# Shaping a nanobody against an Hpt domain protein

The target is an Hpt domain-containing protein from Pedobacter, and the sequence used here may be a single domain of it. The binding site is almost entirely helical, with hydrophobic side chains lying among polar and acidic ones.

Target sequence: MRNTFQFSYINLDYVEEVSNGDLAYEKDIIELFISIIPQNVSSLLKQFELGSYQNVKRILHHMQSSTGIMGLNDKLGKYMDAIVEEDLENKVVKKNMQEISEVCLNAVEEAKNYLHTLE

Starting nanobody: QVQLQESGGGSVQPGGSLTLSCAASGYTFSDYSMGWFRQAPGKENEGVAAIEAVGSRTTYADSVKGRFTISRDNAKDTVYLRMNSLKPEDTAIYYCASWSFLFGFDSEPDYWGQGTQVTVSS

Predicted complex (target, then binder):
């Protein structure tokens, strides 16, 4: 059961639905998100620096499952979809990548803060 | 590099048992959900069983419930599929697969193994 924590990035509605009142499972899902997203962001940015746009798109597709489950589509969808679906110039891709990184890492920090309220 | 390597396939008579193994390397195994898919000749790839990275939750296709058991050993970076009461319709190439978060059979796995043949015939 979620307390009255005010979220700016994450929406836990789906996580609460699948956990069905199992708080330990809910925490495990959130902890997994915290574990994997920083690694995904780091890999994404590295592949962009290497000019490997096929790998950038692959990593974004990979990330969409976890970011979607944590309710980040409202903040990330436009940036991710633009890179995946359109042949954009490097400047636009770099800007979208910076936005994706900022949202994801802020969401990770928000998730950590939320978990501390449950202790 | 991520590698998933299946083993344990073979031929068995109807009613027999086999256990498939899938050894993983090149990533942090405990962060990944693992599963098995199969493809019979002329048919689409279908999900068989999966086990989540969190909570040891399992999902089975209706056609294998009660006969197949998926398990994982995170200390050995290995997922298993114990198949009992095998039927000719279980004949297929079985593929190990992994997802980097929660899974669903309608989600594309991030990594695939090479497959191992299971044949159930008289």
């Amino acid at each position: 059961m979620r307390n009255t924590f005010q979220f700016s990035y994450i929406n836990l509605d789906y996580v609460e639905e699948v956990s069905n009142g199992d708080l330990a499972y809910e925490k495990d899902i959130i902890e997994l998100f915290i574990s994997i997203i920083p690694q995904n962001v780091s890999s994404l940015l590295k592949q962009f620096e290497l000019g490997s746009y096929q790998n950038v798109k692959r990593i974004l597709h990979h990330m969409q499952s976890s970011t979607g489950i944590m309710g980040l589509n409202d903040k990330l969808g436009k940036y991710m979809d633009a890179i995946v679906e359109e042949d954009l110039e490097n400047k636009v891709v770099k800007k979208n990548m910076q936005e994706i990184s900022e949202v994801c890492l802020n969401a990770v920090e928000e998730a950590k803060n939320y978990l501390h309220t449950l202790e | 590099q991520v590698q998933l390597q299946e083993s344990g396939g073979g031929s068995v008579q109807p009613g027999g048992s086999l256990t498939l193994s899938c050894a993983a390397s090149g990533y942090t195994f405990s962060d990944y959900s693992m599963g098995w898919f199969r493809q019979a000749p002329g048919k689409e790839n279908e999900g068989v069983a999966a086990i989540e990275a969190v909570g040891s939750r399992t999902t089975y296709a209706d056609s294998v419930k009660g006969r197949f058991t998926i398990s994982r050993d995170n200390a050995k970076d290995t997922v298993y599929l114990r198949m009992n009461s095998l039927k000719p319709e279980d004949t297929a190439i079985y593929y190990c697969a992994s997802w980097s978060f929660l899974f669903g059979f309608d989600s594309e796995p991030d990594y695939w193994g090479q497959g191992t043949q299971v044949t159930v015939s008289s």

Residues are numbered sequentially along each chain, not by an antibody scheme. Every structure and every effect on binding described here comes from computation rather than experiment.

In the starting model, the nanobody's CDR2 loop lies against target Asp22, Tyr25 and their neighbours, while CDR3 covers a hydrophobic patch that includes target Ile29 and Ile69. Each variant is made from the best design so far and compared with it, and only improvements are carried forward.

## CDR3 and the hydrophobic patch

The first change, L102K, replaces a binder leucine that rests on target Ile29 and Ile69. The variant shows essentially unchanged predicted binding and is set aside. Lys102 finds no lasting partner, and binder Ser100 loses its hydrogen bond to target His62. The contacts do not explain why these losses cost so little.

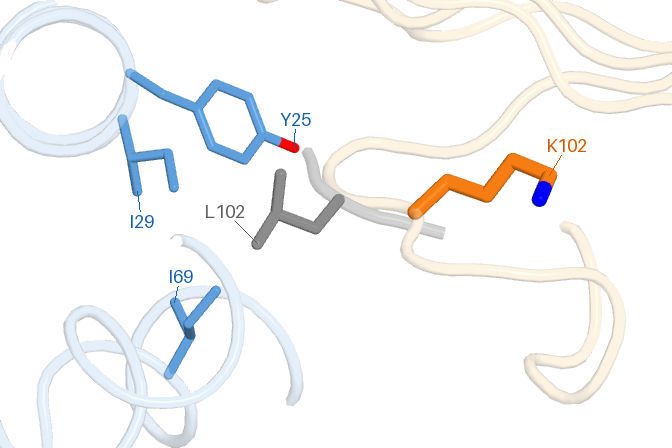
L102K near target Tyr25, Ile29 and Ile69, with the old side chain in gray, the new one in orange and target residues in blue. These views use one predicted model apiece and draw its polar contacts as dashes; a bond that most other predictions lack is treated as absent in the text.

Binder Phe101 nestles among target Ile29, Leu32, Phe33, Ile36, Ser66 and Ile69. The binder bearing F101V is predicted to engage the target less tightly than the best design so far. No reliable pose emerges, but valine is probably too small to fill the space the ring occupies.

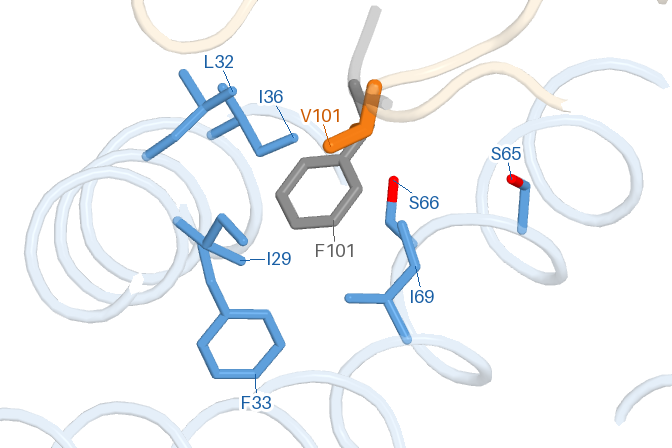
F101V among target Ile29, Leu32, Phe33, Ile36 and Ile69.

## CDR2 and the surface around target Tyr25

E52T and R57N together alter two binder residues that lie against target Tyr25: Glu52 also hydrogen-bonds to it, and Arg57 forms a salt bridge with target Asp22. The pair pushes predicted binding downward. The variant cannot be placed with confidence. Shorter, neutral side chains plausibly miss those partners, though neither change can be blamed individually.

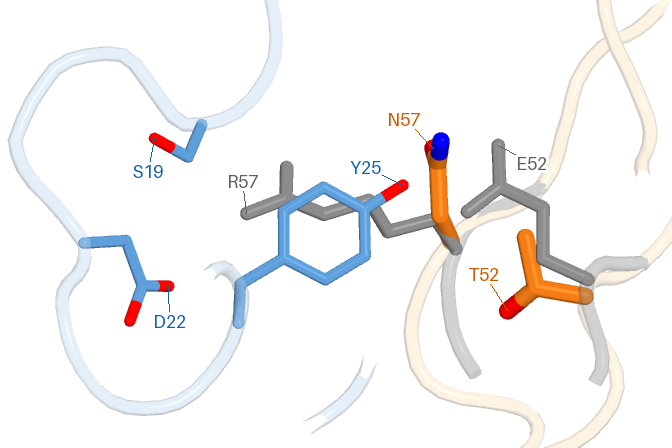
E52T and R57N, laid onto the earlier design's pose, near target Ser19, Asp22 and Tyr25.

G55Q adds a side chain where the binder's glycine only grazes target Asp28. In the model, this variant performs better than the best design so far, and the change is kept. Gln55 lies against target Tyr25 and hydrogen-bonds to Asp28, suggesting that its amide has the reach to donate a bond to the carboxylate.

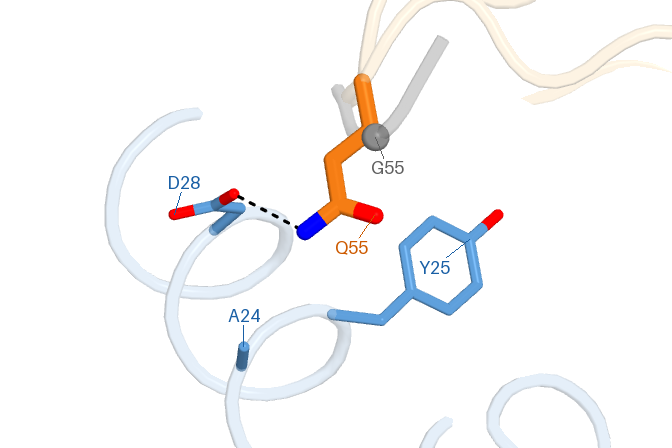
G55Q beside target Ala24, Tyr25 and Asp28.

Q55R exchanges that glutamine, with its contacts to target Tyr25 and Asp28, for arginine. The change seems to diminish predicted affinity, and the pose becomes uncertain. A positive charge beside an aspartate looks attractive, but length and hydrogen-bond geometry may matter more here.

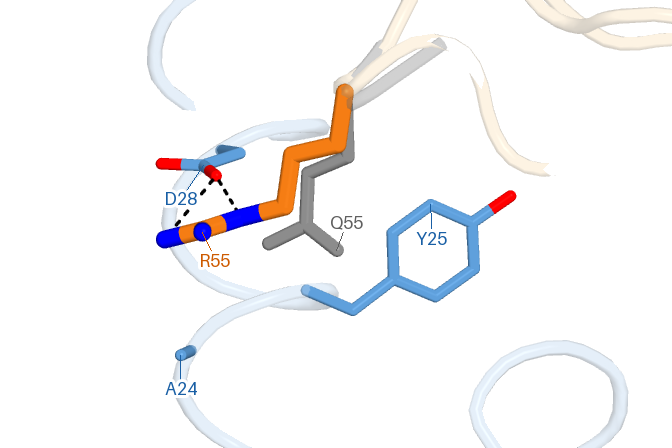
Q55R beside target Ala24, Tyr25 and Asp28.

## CDR1 and the flanks of the site

D31F replaces a binder aspartate that touches target Ile36. The variant shows about the same predicted binding and is not kept. Phe31 spreads across target Leu32, Ser35, Ile36 and Gln39, so a broader contact does not guarantee a gain.

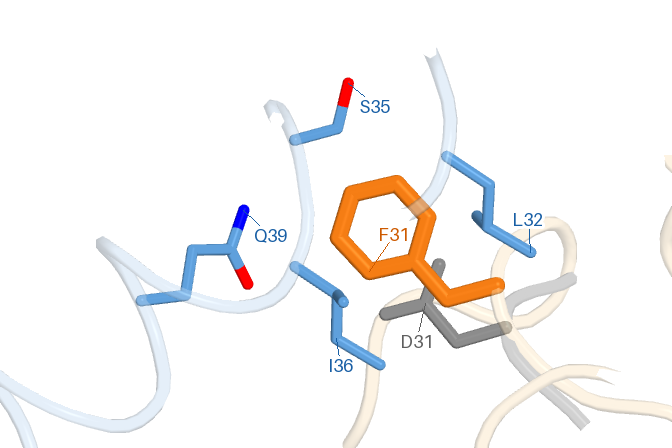
D31F against target Leu32, Ser35, Ile36 and Gln39.

The next variant pairs D31F with S107R, replacing both the aspartate on target Ile36 and a CDR3 serine with no stable contact. This binder is predicted to engage the target more tightly than the best design so far, and both changes are carried forward. Phe31 covers the same surface as in the previous variant, Arg107 brushes target Ser65, and binder Tyr111 gains a hydrogen bond to target Arg58. Since D31F alone is neutral, S107R appears to tip the balance, perhaps by shifting CDR3, although it is never tested without Phe31.

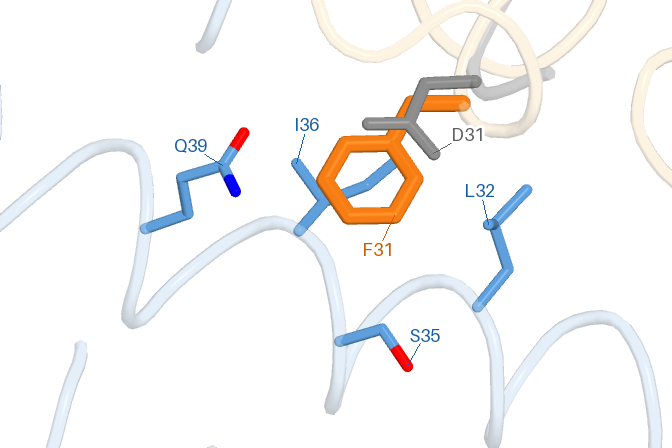
D31F, in the variant that also carries S107R, against target Leu32, Ser35, Ile36 and Gln39.

R57G removes the binder side chain that pairs with target Asp22 and leans on Tyr25. It pushes predicted binding sharply downward, leaving no dependable pose. The lost salt bridge and packing are likely causes, and glycine may also loosen the loop.

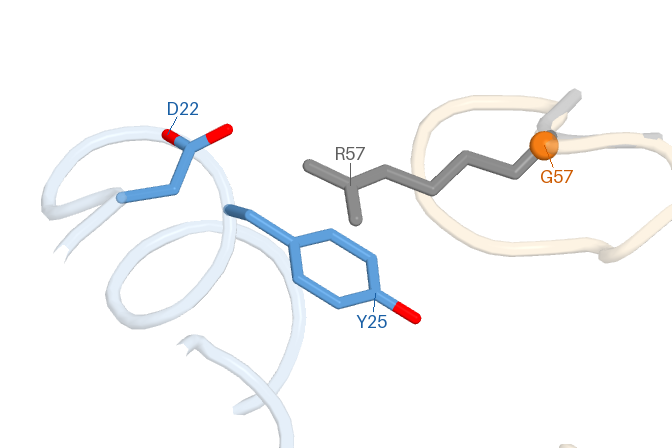
R57G, laid onto the earlier design's pose, near target Asp22 and Tyr25.

## Around target His62 and Ile36

Binder Asp110 sits against target His62. The D110F variant performs worse in the model than the best design so far. Phe110 touches target His62 and Ser65, and new hydrogen bonds join binder Ser100 to target Ser66 and binder Arg107 to target Tyr14. However, the backbone hydrogen bond between Ser100 and target Ser65 disappears, so the loop may rearrange at a net cost.

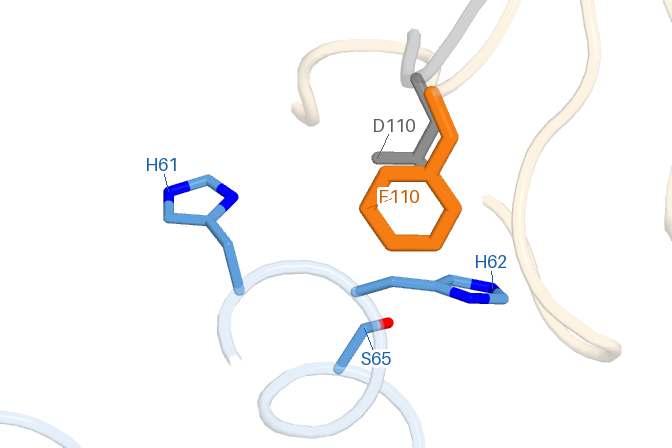
D110F near target His61, His62 and Ser65.

S100F replaces the binder serine that makes this backbone bond with target Ser65. It seems to lower predicted affinity. Phe100 keeps the bond and reaches target Ile36 and His62, but binder Phe31 loses touch with target Ser35, and binder Tyr111 loses its bond to target Arg58. The rigid ring may displace its neighbours.

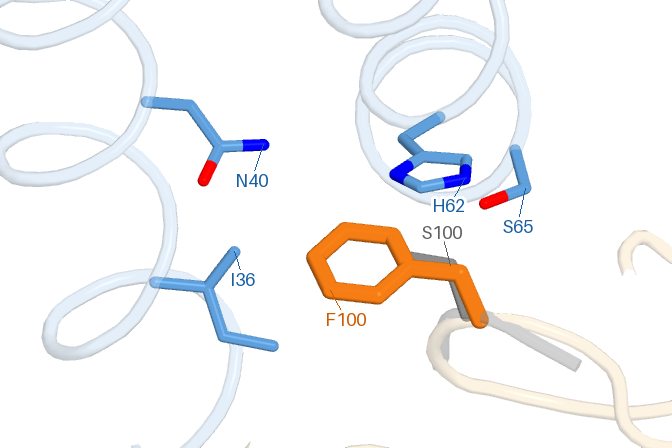
S100F near target Ile36, Asn40, His62 and Ser65.

F31V shrinks the binder side chain spanning target Leu32, Ser35, Ile36 and Gln39. The variant shows reduced predicted binding. Val31 reaches only Leu32 and Ile36, and the bond from binder Tyr111 to target Arg58 is lost. In this background, the ring's wider coverage appears useful.

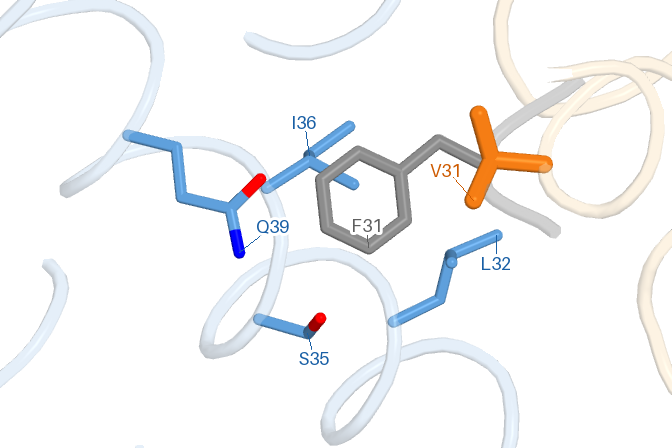
F31V against target Leu32, Ser35, Ile36 and Gln39.

S100Y and L102I together replace the serine bonded to target Ser65 and the leucine resting on target Ile69. The resulting binder is expected to engage the target far less tightly than the best design so far. Tyr100 meets target Ile36 and His62 and hydrogen-bonds to Asn40, while Ile102 stays on Ile69. Binder Phe31, Asp110 and Tyr111 lose their respective contacts with target Ser35, His62 and Arg58. Crowding by a ring is again plausible, but either change could be responsible.

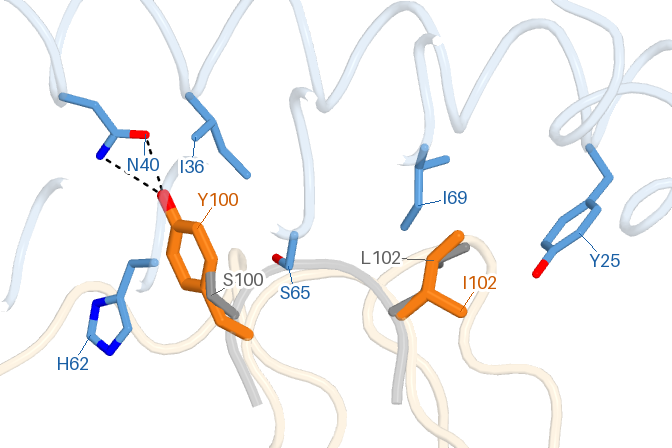
S100Y and L102I near target Ile36, Asn40, His62, Ser65 and Ile69.

## Polar side chains at target Asp28 and Gln39

Q55I puts isoleucine in place of the binder glutamine that lies on target Tyr25 and bonds to Asp28. This drives predicted binding steeply downward, with no trustworthy pose. A branched hydrocarbon cannot supply the hydrogen bond and is probably a poor neighbour for a carboxylate.

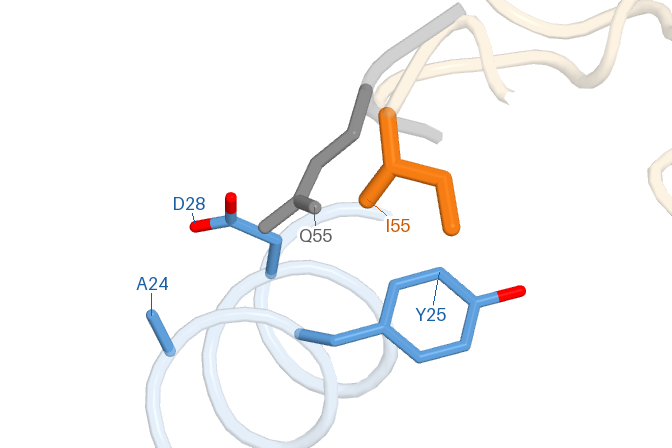
Q55I, laid onto the earlier design's pose, beside target Ala24, Tyr25 and Asp28.

Binder Thr28, in CDR1, makes only glancing contact with target Gln39. In the model, the T28H variant performs far worse than the best design so far. His28 touches Gln39 just as lightly, and binder Tyr111 loses its bond to target Arg58. These contacts hardly account for so large a drop.

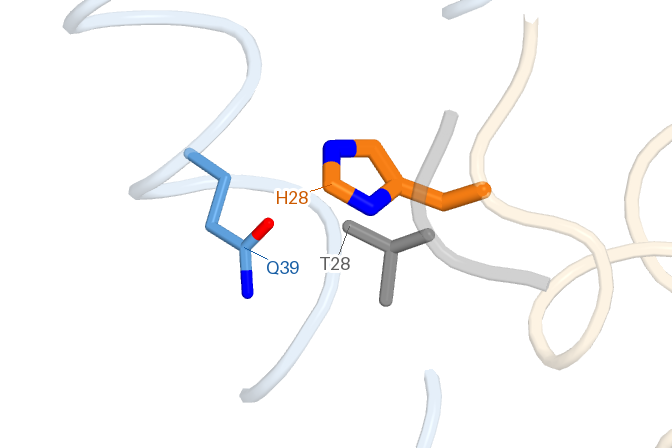
T28H beside target Gln39.

## The hydrophobic patch and its borders

S100L returns to the binder serine with the backbone bond to target Ser65. The change seems to enhance predicted affinity and is kept. Leu100 settles against target Ile36 and His62, although the backbone bond is no longer seen. Smaller and more flexible than the aromatic side chains, leucine probably fills this space without disturbing nearby contacts.

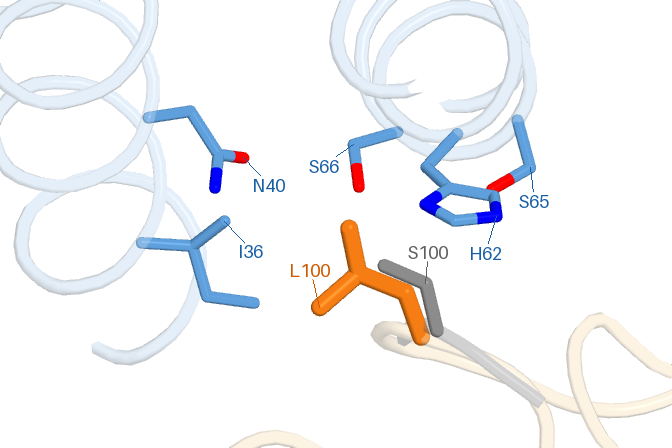
S100L near target Ile36, Asn40, His62, Ser65 and Ser66.

F31S and E52W replace the binder ring covering target Leu32, Ser35, Ile36 and Gln39 and the glutamate bonded to target Tyr25. The variant shows greatly reduced predicted binding, and its placement is unreliable. Lost packing at binder position 31, a lost bond and added bulk at 52, or both could be the cause.

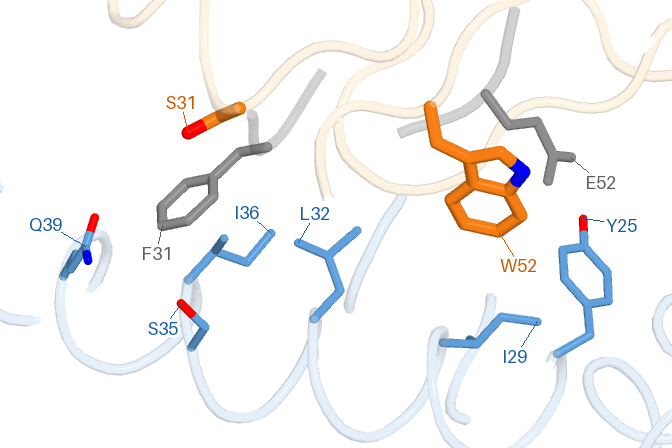
F31S and E52W near target Tyr25, Ile29, Leu32, Ser35, Ile36 and Gln39.

E52Q keeps the shape of the glutamate bonded to target Tyr25 but removes its charge. The binder bearing it is predicted to hold the target far less tightly than the best design so far. Gln52 makes no persistent contact, which suggests that the tyrosine hydroxyl needs the stronger acceptor a carboxylate provides.

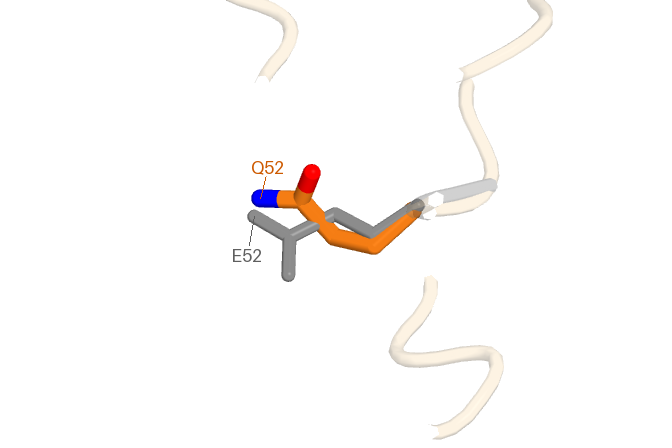
E52Q, with the old binder laid onto the new pose and no target residue close enough to be drawn.

L102I, now on its own, changes the branching of the binder side chain that touches target Ile29 and Ile69. It pushes predicted binding far downward. Ile102 retains only the Ile69 contact. Because lysine loses both contacts at little cost in the starting design, lost packing is an incomplete explanation. Branching next to the backbone may strain the loop, or the present design may be less tolerant.

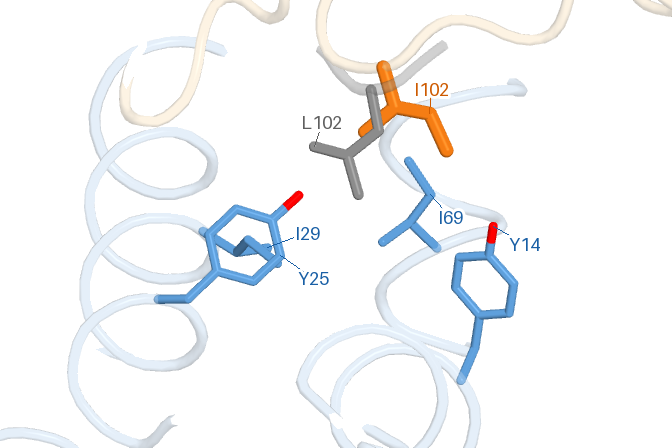
L102I near target Tyr14, Tyr25, Ile29 and Ile69.

## The whole interface

The best design overall carries D31F, G55Q, S100L and S107R. It is predicted to bind far better than the starting nanobody, and its interface is modelled with confidence.

Final sequence: QVQLQESGGGSVQPGGSLTLSCAASGYTFSFYSMGWFRQAPGKENEGVAAIEAVQSRTTYADSVKGRFTISRDNAKDTVYLRMNSLKPEDTAIYYCASWLFLFGFDREPDYWGQGTQVTVSS

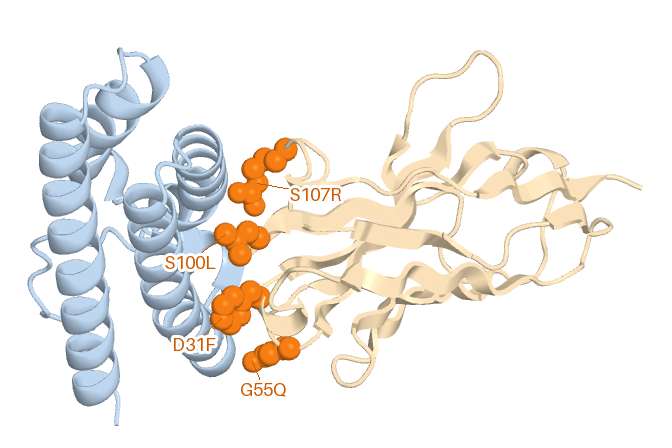
The final complex, with the target in pale blue, the binder in pale orange and side chains that differ from the start as orange spheres.

The predictions favor a hydrophobic centre built around binder Phe101, which lies among target Ile29, Leu32, Phe33, Ile36, Ile69 and Met70. Leucines flank it, with Leu100 on target Ile36 and His62 and Leu102 on target Ile29 and Ile69. Binder Phe31 extends the packing toward target Gln39 and is favored in company with Arg107, whose role seems indirect.

In CDR2, they favor closely matched polar groups: a carboxylate at position 52 for target Tyr25, glutamine at 55 for target Asp28, and arginine at 57 for target Asp22. They also favor keeping binder Thr28, which hydrogen-bonds to target Gln39 in the final model, and binder Asp110 beside target His62.

The binder changes to avoid, by these predictions, are replacing those CDR2 residues, shrinking either phenylalanine to valine, placing isoleucine at 102, and introducing aromatic rings at 28, 100 or 110, even where a ring adds contacts of its own.